A binder for this site on a DUF3811 domain-containing protein from Photobacterium has to deal with a heavily charged, mostly helical surface. Glutamates, aspartates, lysines and arginines lie among a few hydrophobic side chains, and covering the oily groups risks burying a charge without a partner.

The binder is a 116-residue nanobody. Every structure here is computed, and every effect on binding comes from a model's rating of the interface, with nothing measured.

Target: MEKTLDFTPDEILEILQKAHQEKGSRLSKKEKSQAIKAARIKTLAIEKAFDDRKKARIALDKKKMIQREKAEKGQAFSWSSSVNRPVR

Starting nanobody: QVQLVESGGGLVQPGGRLRLSCAASGFIGVIQLWQWYRQSPGTERELVAAISRLLGTQDYGDSVKGRFTISRDNAKTTVYLEMNSLKPEDTATYYCSAKTLEGDYWGRGTQVTVSS

A model of the two together, with the target as the first chain:
């Protein structure tokens, strides 16, 4: 039932071992709680960045589709008969 | 050495179904993101699907969207790829990857062959 546990026991142990190594001495109860919270915050930030990159990719693909449709419809309108193409 | 181990690959007819699993042989660190990649000979490795650890946010490659489903079981440290409506172009070696706070881990791959 540990619905509030975002990390497995082994992951929690790793988080605490790393915090201990960084401090160089025994962690207090508060410091242990802070290390787990910091790991959760870092994990959520990474996941947010992943979600943002996904959304940006989707938006870019949609923008490219719209631009291609406009270019196709715009082919009857030309700035110059000789140029409209390699400069892209 | 501790590593990711894929299973569930094999030979299947077009239109068929396979379910891939990937689990660590031991502890690999604090997992952030699971990914499935695939690669055919002579091509670059391509992202098939990804799922985030805490939020479960999913992403799929365009060629598999709607046919493949990624899921994970955080308690078992396992990621799955359900593959439906398989096509010959899905033939590839499929690799599991885990991004952790300490770095990235990769499996050795499992072969999926879709042939009539």
């Amino acid at each position: 039932m540990e619905k509030t546990l975002d990390f497995t026991p082994d992951e929690i142990l790793e988080i605490l071992q790393k915090a201990h190594q960084e401090k160089g001495s025994r962690l207090s109860k508060k410091e242990k709680s802070q290390a787990i919270k910091a790991a959760r915050i870092k994990t959520l930030a990474i996941e947010k960045a992943f979600d943002d990159r996904k959304k940006a990719r989707i938006a870019l693909d949609k923008k490219k589709m719209i631009q291609r449709e406009k270019a196709e419809k715009g082919q009857a309108f030309s700035w110059s008969s000789s140029v409209n193409r390699p400069v892209r | 050495q501790v590593q990711l181990v894929e299973s569930g690959g094999g030979l299947v007819q077009p239109g068929g179904r396979l379910r891939l699993s990937c689990a660590a042989s031991g502890f690999i660190g604090v997992i952030q993101l699971w990914q499935w990649y695939r690669q055919s000979p002579g091509t670059e490795r391509e992202l098939v699907a990804a799922i985030s650890r805490l939020l479960g946010t999913q992403d799929y490659g365009d060629s598999v969207k709607g046919r493949f489903t990624i899921s994970r079981d955080n308690a078992k440290t396992t990621v799955y790829l359900e593959m439906n409506s398989l096509k010959p172009e899905d033939t590839a070696t499929y690799y599991c990857s885990a991004k952790t706070l300490e770095g990235d881990y990769w499996g050795r791959g499992t072969q999926v062959t879709v042939s009539s």

Numbering is sequential along each chain and follows no antibody scheme. Mutations are always in the binder, and each candidate is built on the working design, the best so far.

## Candidate 1

I31Y/Q32R/L54V/L101Y touches every CDR. At the outset, the Ile31 backbone hydrogen-bonds to target Glu11, Gln32 to target Thr43, Leu54 rests on target Asp6, Thr43, Leu44 and Glu47, and Leu101 meets target Lys42. The candidate comes out far behind in the prediction. The model cannot place it reliably, so no single mutation can be blamed.

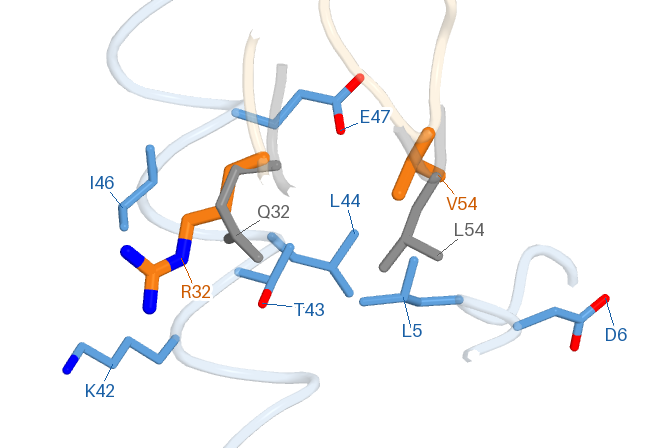
Q32R and L54V near target Thr43, Leu44 and Glu47, with old side chains gray, new ones orange and target residues blue. Each close-up shows one of several predicted models, with close polar atoms joined by dashes; the text goes by what most predictions agree on, which may be fewer bonds.

## Candidate 2

S52W/L54E replaces CDR2's Ser52, which hydrogen-bonds to target Glu47, and the nearby Leu54. It scores below the working design. Trp52 lies against target Ile46, Glu47 and Phe50 without that bond. Glu54 pairs with target Arg40 but sits close to target Glu47, and charge repulsion may contribute to the loss.

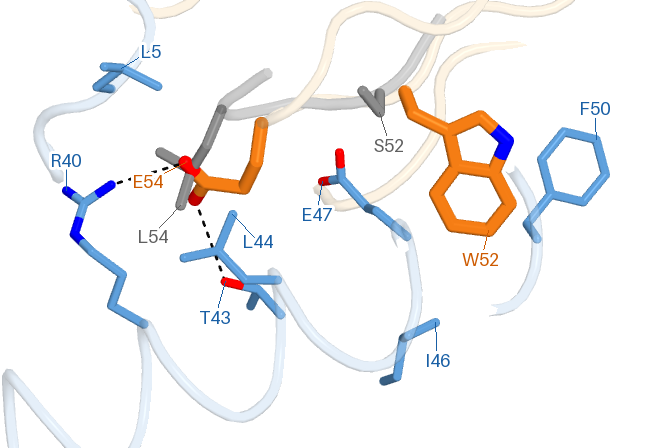
S52W and L54E with target Arg40, Ile46, Glu47 and Phe50.

## Candidate 3

F27L removes a CDR1 ring that lies across target Asp10, Glu11 and Glu14. The modelled interface deteriorates. Leu27 only grazes target Glu14, and binder Ile31 loses its backbone bond to target Glu11, though these losses need not be the cause.

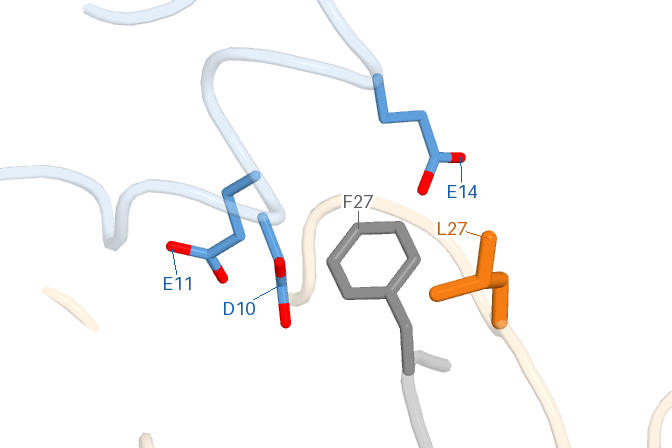
F27L beside target Asp10, Glu11 and Glu14.

## Candidate 4

L54I changes the branching of the leucine next to target Asp6, Thr43, Leu44 and Glu47. The score is essentially level, and the working design keeps leucine. Ile54 retains the contacts along the helix, which suggests that a similarly sized hydrophobe can do the same job.

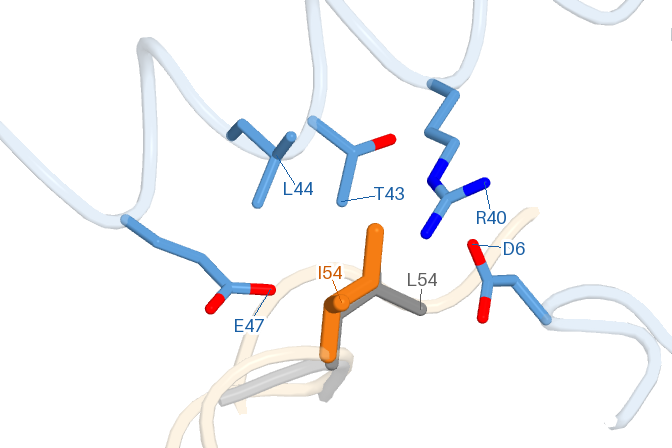
L54I among target Asp6, Thr43, Leu44 and Glu47.

## Candidate 5

In Q32L/L33V/R53L/E102S, Gln32 is the partner of target Thr43, Leu33 touches target Phe50, and Arg53 and Glu102 form salt bridges with target Glu11 and Lys18, respectively. The result ranks far worse, with no dependable binding mode. Removing so much polar pairing at once is a plausible reason.

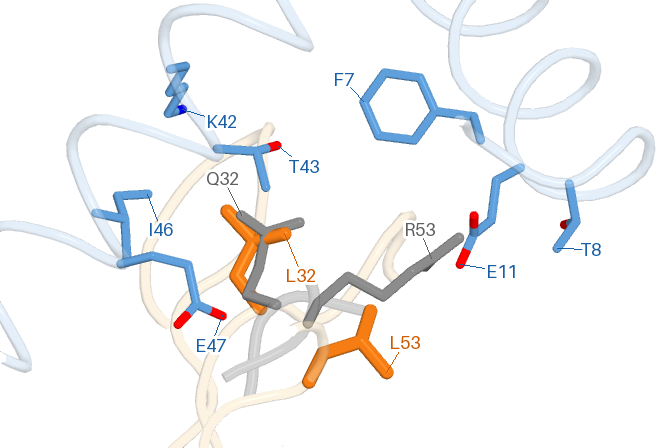
Q32L and R53L near target Glu11, Thr43 and Glu47.

## Candidate 6

F27V/Q32S shortens both the ring over target Asp10, Glu11 and Glu14 and the glutamine against target Thr43 and Ile46. It comes out ahead in the prediction and becomes the working design. Val27 touches target Glu14 and Ser32 target Ile46, while binder Leu54 now reaches target Phe7 and binder Lys99 target Ile46. Smaller side chains may let the loops settle closer, though neither mutation is tested alone. The Ile31 backbone bond disappears here too, so its loss is a poor explanation for candidate 3.

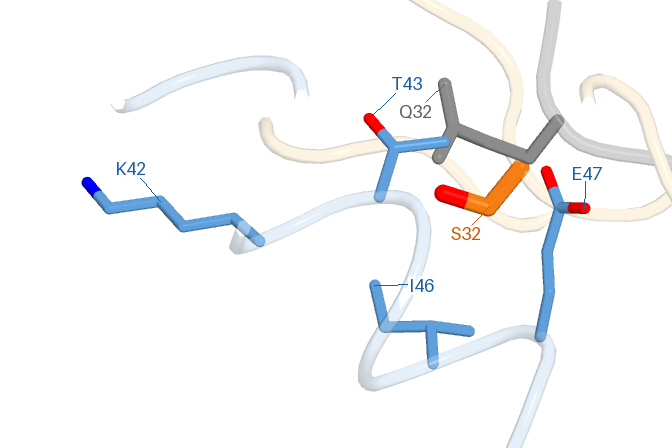
Q32S with target Lys42, Thr43, Ile46 and Glu47.

## Candidate 7

V27K/R53K puts lysines in place of Val27, beside target Glu14, and Arg53, which bonds to target Glu11 and the target Asp6 backbone. The ranking hardly moves, and neither mutation is kept. Lys27 makes only glancing contact. Lys53 gives up the Asp6 bond but preserves the salt bridge, so the positive charge may be what counts.

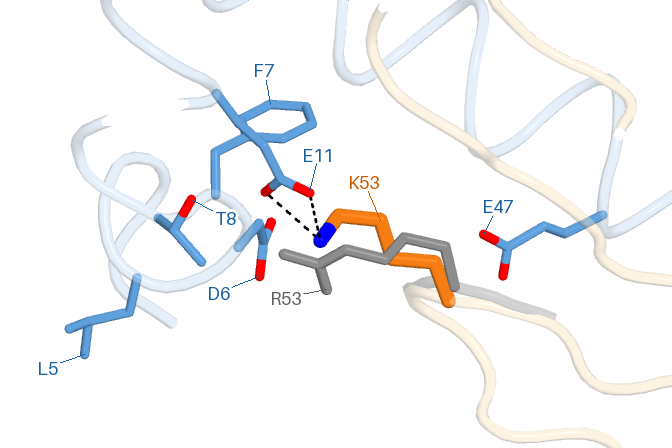
R53K near target Asp6, Phe7, Glu11 and Glu47.

## Candidate 8

S52Q lengthens the residue that hydrogen-bonds to target Glu47. It is superior by the score and is carried forward. Gln52 bonds to the backbone of target Glu47 and extends to target Asp51, while binder Ser32 picks up the target Thr43 backbone. A longer, neutral amide probably suits this spot because it can donate hydrogen bonds across an acidic stretch of helix.

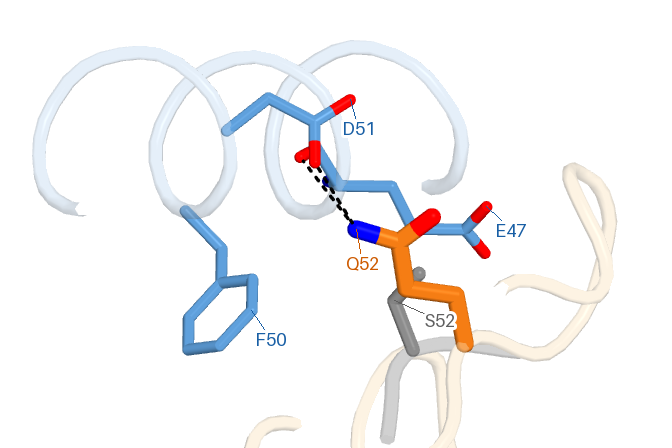
S52Q facing target Glu47, Phe50 and Asp51.

## Candidate 9

V27H/I28T/G29R/L55R alters CDR1 residues that at most brush target Glu14, along with Leu55, which lies on target Leu44 and Glu47. The modelled interface improves, and this becomes the working design. Arg55 keeps that packing while adding a salt bridge to target Glu47 and a bond to the target Leu44 backbone. Arg29 rests on target Asp10 and bonds through its backbone to target Glu14, while His27 and Thr28 stay peripheral. Arginines near acidic patches are a likely benefit, but the credit belongs to the set.

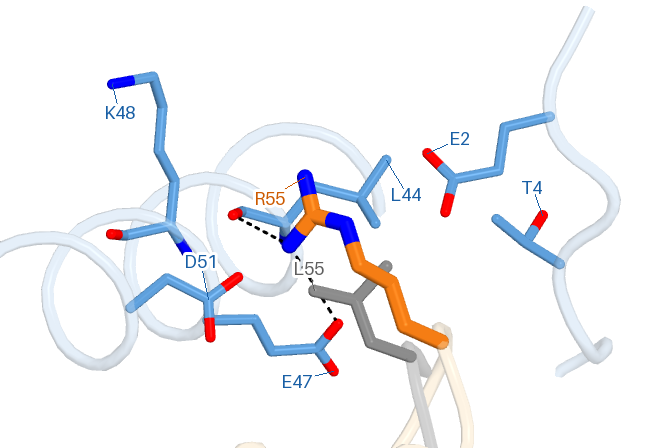
L55R with target Leu44, Glu47, Lys48 and Asp51.

## Candidate 10

H27R/G56D/T100R/L101Y changes three marginal residues, near target Glu14, Leu5 and Ile46 respectively, plus Leu101, which contacts target Ala39 and Lys42. It scores far below the working design. Arg27 bonds to target Gln21, Arg100 pairs with target Glu14, Tyr101 reaches target Ile15, and Asp56 finds no steady partner. However, binder Ser32 leaves target Thr43, so the bulkier CDR3 may be displacing better contacts.

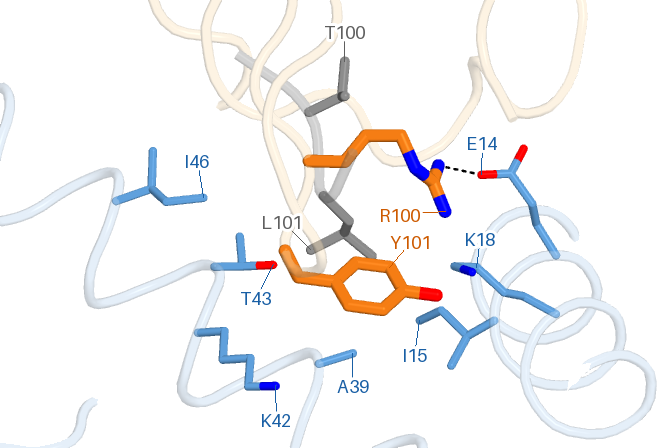
T100R and L101Y near target Glu14, Ile15, Ala39 and Lys42.

## Candidate 11

T28H/Q52H replaces Thr28, on the fringe by target Glu14 and Lys18, and Gln52, the partner of target Asp51. The pair is inferior by the score. His28 gains a backbone bond to target Glu14, but His52 lies on target Glu47 and Phe50 without bonding to Asp51, and binder Arg55 leaves target Leu44. As with tryptophan, a ring at 52 may fit less well than a flexible polar chain.

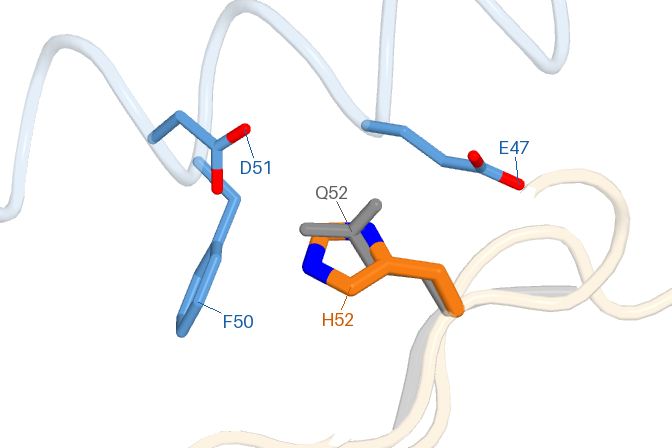
Q52H beside target Glu47, Phe50 and Asp51.

## Candidate 12

S32N/R53H/R55H/E102D changes residues paired with target Thr43, Glu11, Glu47 and Lys18, in that order. It falls far behind in the prediction. Asn32 and Asp102 keep their predecessors' contacts, whereas the histidines make hydrogen bonds where the arginines made salt bridges. Histidine is shorter and mostly neutral, so poorer pairing with the target's glutamates is the likeliest reason.

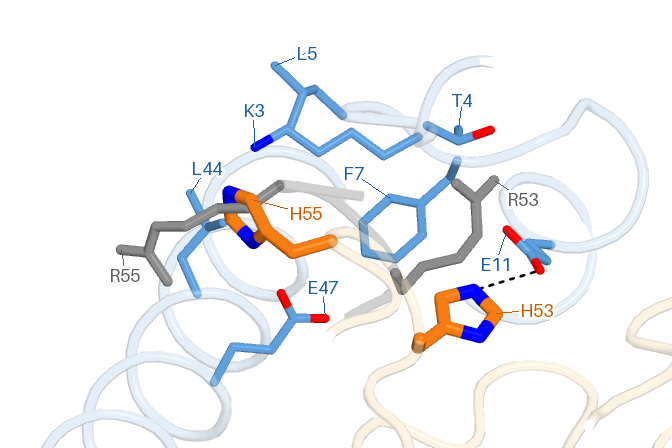
R53H and R55H with target Leu5, Glu11, Leu44 and Glu47.

## Candidate 13

L54N puts a polar amide in place of the leucine, which now nestles among target Phe7, Arg40, Thr43 and Leu44 and bonds backbone to backbone with target Leu5. The modelled interface deteriorates sharply. Asn54 keeps only a touch on target Leu5 and its backbone bond to target Glu47. Given the neutral outcome with isoleucine, this single mutation points to a need for hydrophobic bulk.

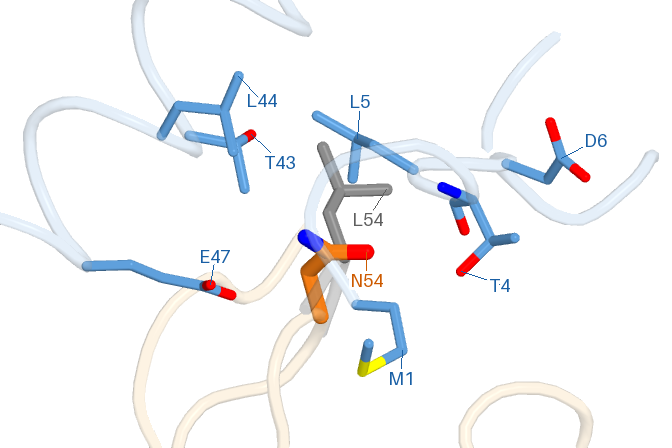
L54N near target Leu5, Thr43, Leu44 and Glu47.

## Candidate 14

V30K/S32I replaces Val30, seated on target Phe7, Glu11 and Ile15, and Ser32, hydrogen-bonded to target Thr43. It ranks far worse. The nanobody shifts on the target, Lys30 touches only target Glu14, and Ile32 packs without a hydrogen bond. A charge in a largely hydrophobic seat and a lost hydroxyl could each be responsible.

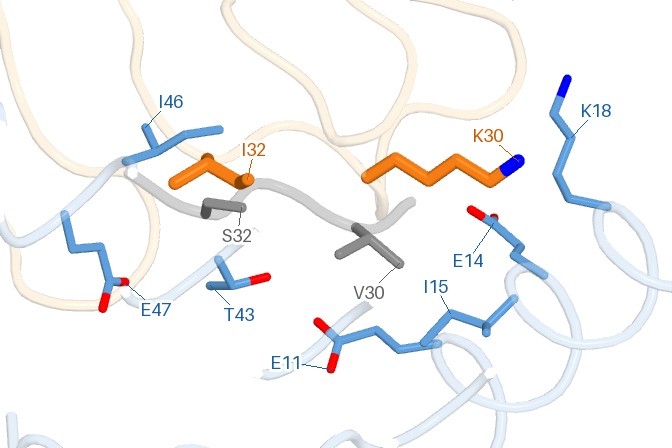
V30K and S32I with target Glu11, Glu14, Ile15, Thr43 and Ile46.

## Candidate 15

S32Q/L33K/G56M/D59N restores glutamine opposite target Thr43. It also changes Leu33 on target Phe50, Gly56 near target Leu5, and Asp59, which forms a salt bridge with target Lys54. The candidate is greatly inferior by the score, and its placement is uncertain. A lysine against the phenyl ring and the removal of the aspartate's charge are both suspects.

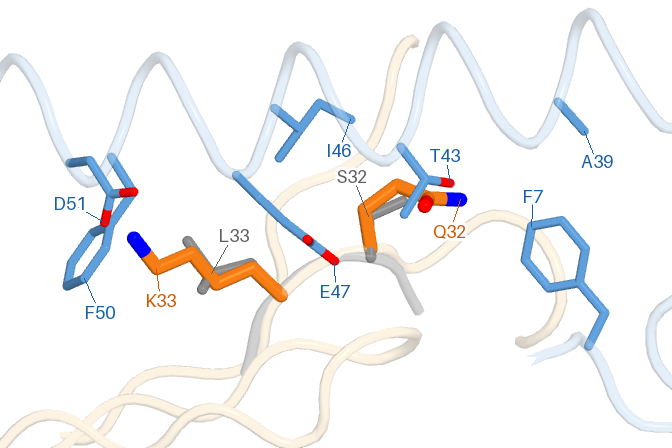
S32Q and L33K, laid onto the earlier design's pose, near target Thr43, Ile46 and Phe50.

## Candidate 16

R55H/L101D changes the arginine paired with target Glu47 and the leucine on target Ala39 and Lys42. It scores far below the working design. Asp101 gains salt bridges to target Lys18 and Lys42 but leaves Ala39, and His55 again loses the salt bridge and the target Leu44 contacts. The echo of candidate 12 suggests that Arg55 matters, although R55H never appears alone.

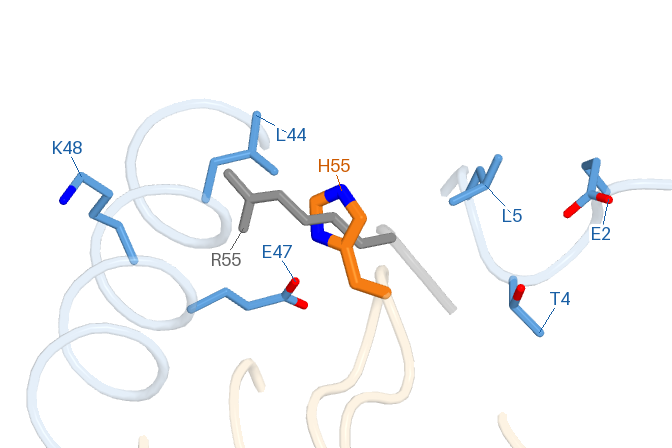
R55H beside target Leu5, Leu44, Glu47 and Lys48.

## What the target wants

The best design is candidate 9, which differs from the start by F27H/I28T/G29R/Q32S/S52Q/L55R. It ranks far better than the starting nanobody, and its predicted interface is confident.

Final sequence: QVQLVESGGGLVQPGGRLRLSCAASGHTRVISLWQWYRQSPGTERELVAAIQRLRGTQDYGDSVKGRFTISRDNAKTTVYLEMNSLKPEDTATYYCSAKTLEGDYWGRGTQVTVSS

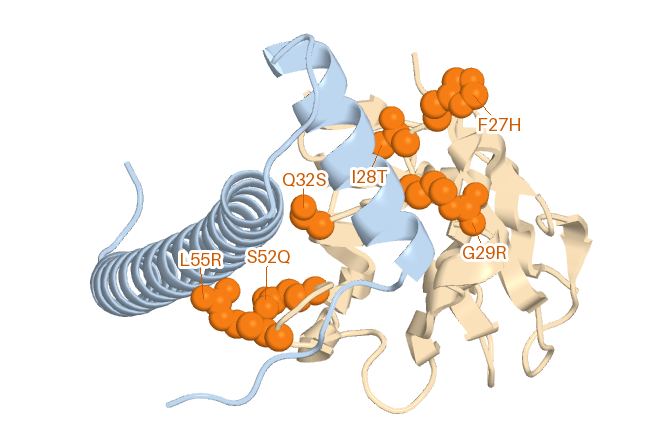
The final complex, with the target pale blue, the binder pale orange and side chains that differ from the start as orange spheres.

The predictions favor a CDR2 that combines hydrophobic packing with partners for the target's acids. The clearest evidence, from single mutations, is for leucine or isoleucine at binder position 54, against target Thr43 and Leu44, and for glutamine at 52, reaching target Asp51. Combined mutations suggest positive charges at 53 and 55, facing target Glu11 and Glu47.

More tentatively, the model prefers a small polar residue at binder position 32 by target Thr43, valine at 30 on target Phe7 and Ile15, and leucine at 101 by target Ala39. Binder Leu33, Gln35, Leu47 and Ala50 cover target Phe50, and several of the poorest candidates lose part of that cover. Binder Asp59 and Glu102 pair with target Lys54 and Lys18.

The predictions argue against polar or charged residues in the hydrophobic seats, rings at 52, and histidine in place of the CDR2 arginines. Extra salt bridges do not rescue the candidates here that give up established packing or hydrogen bonds.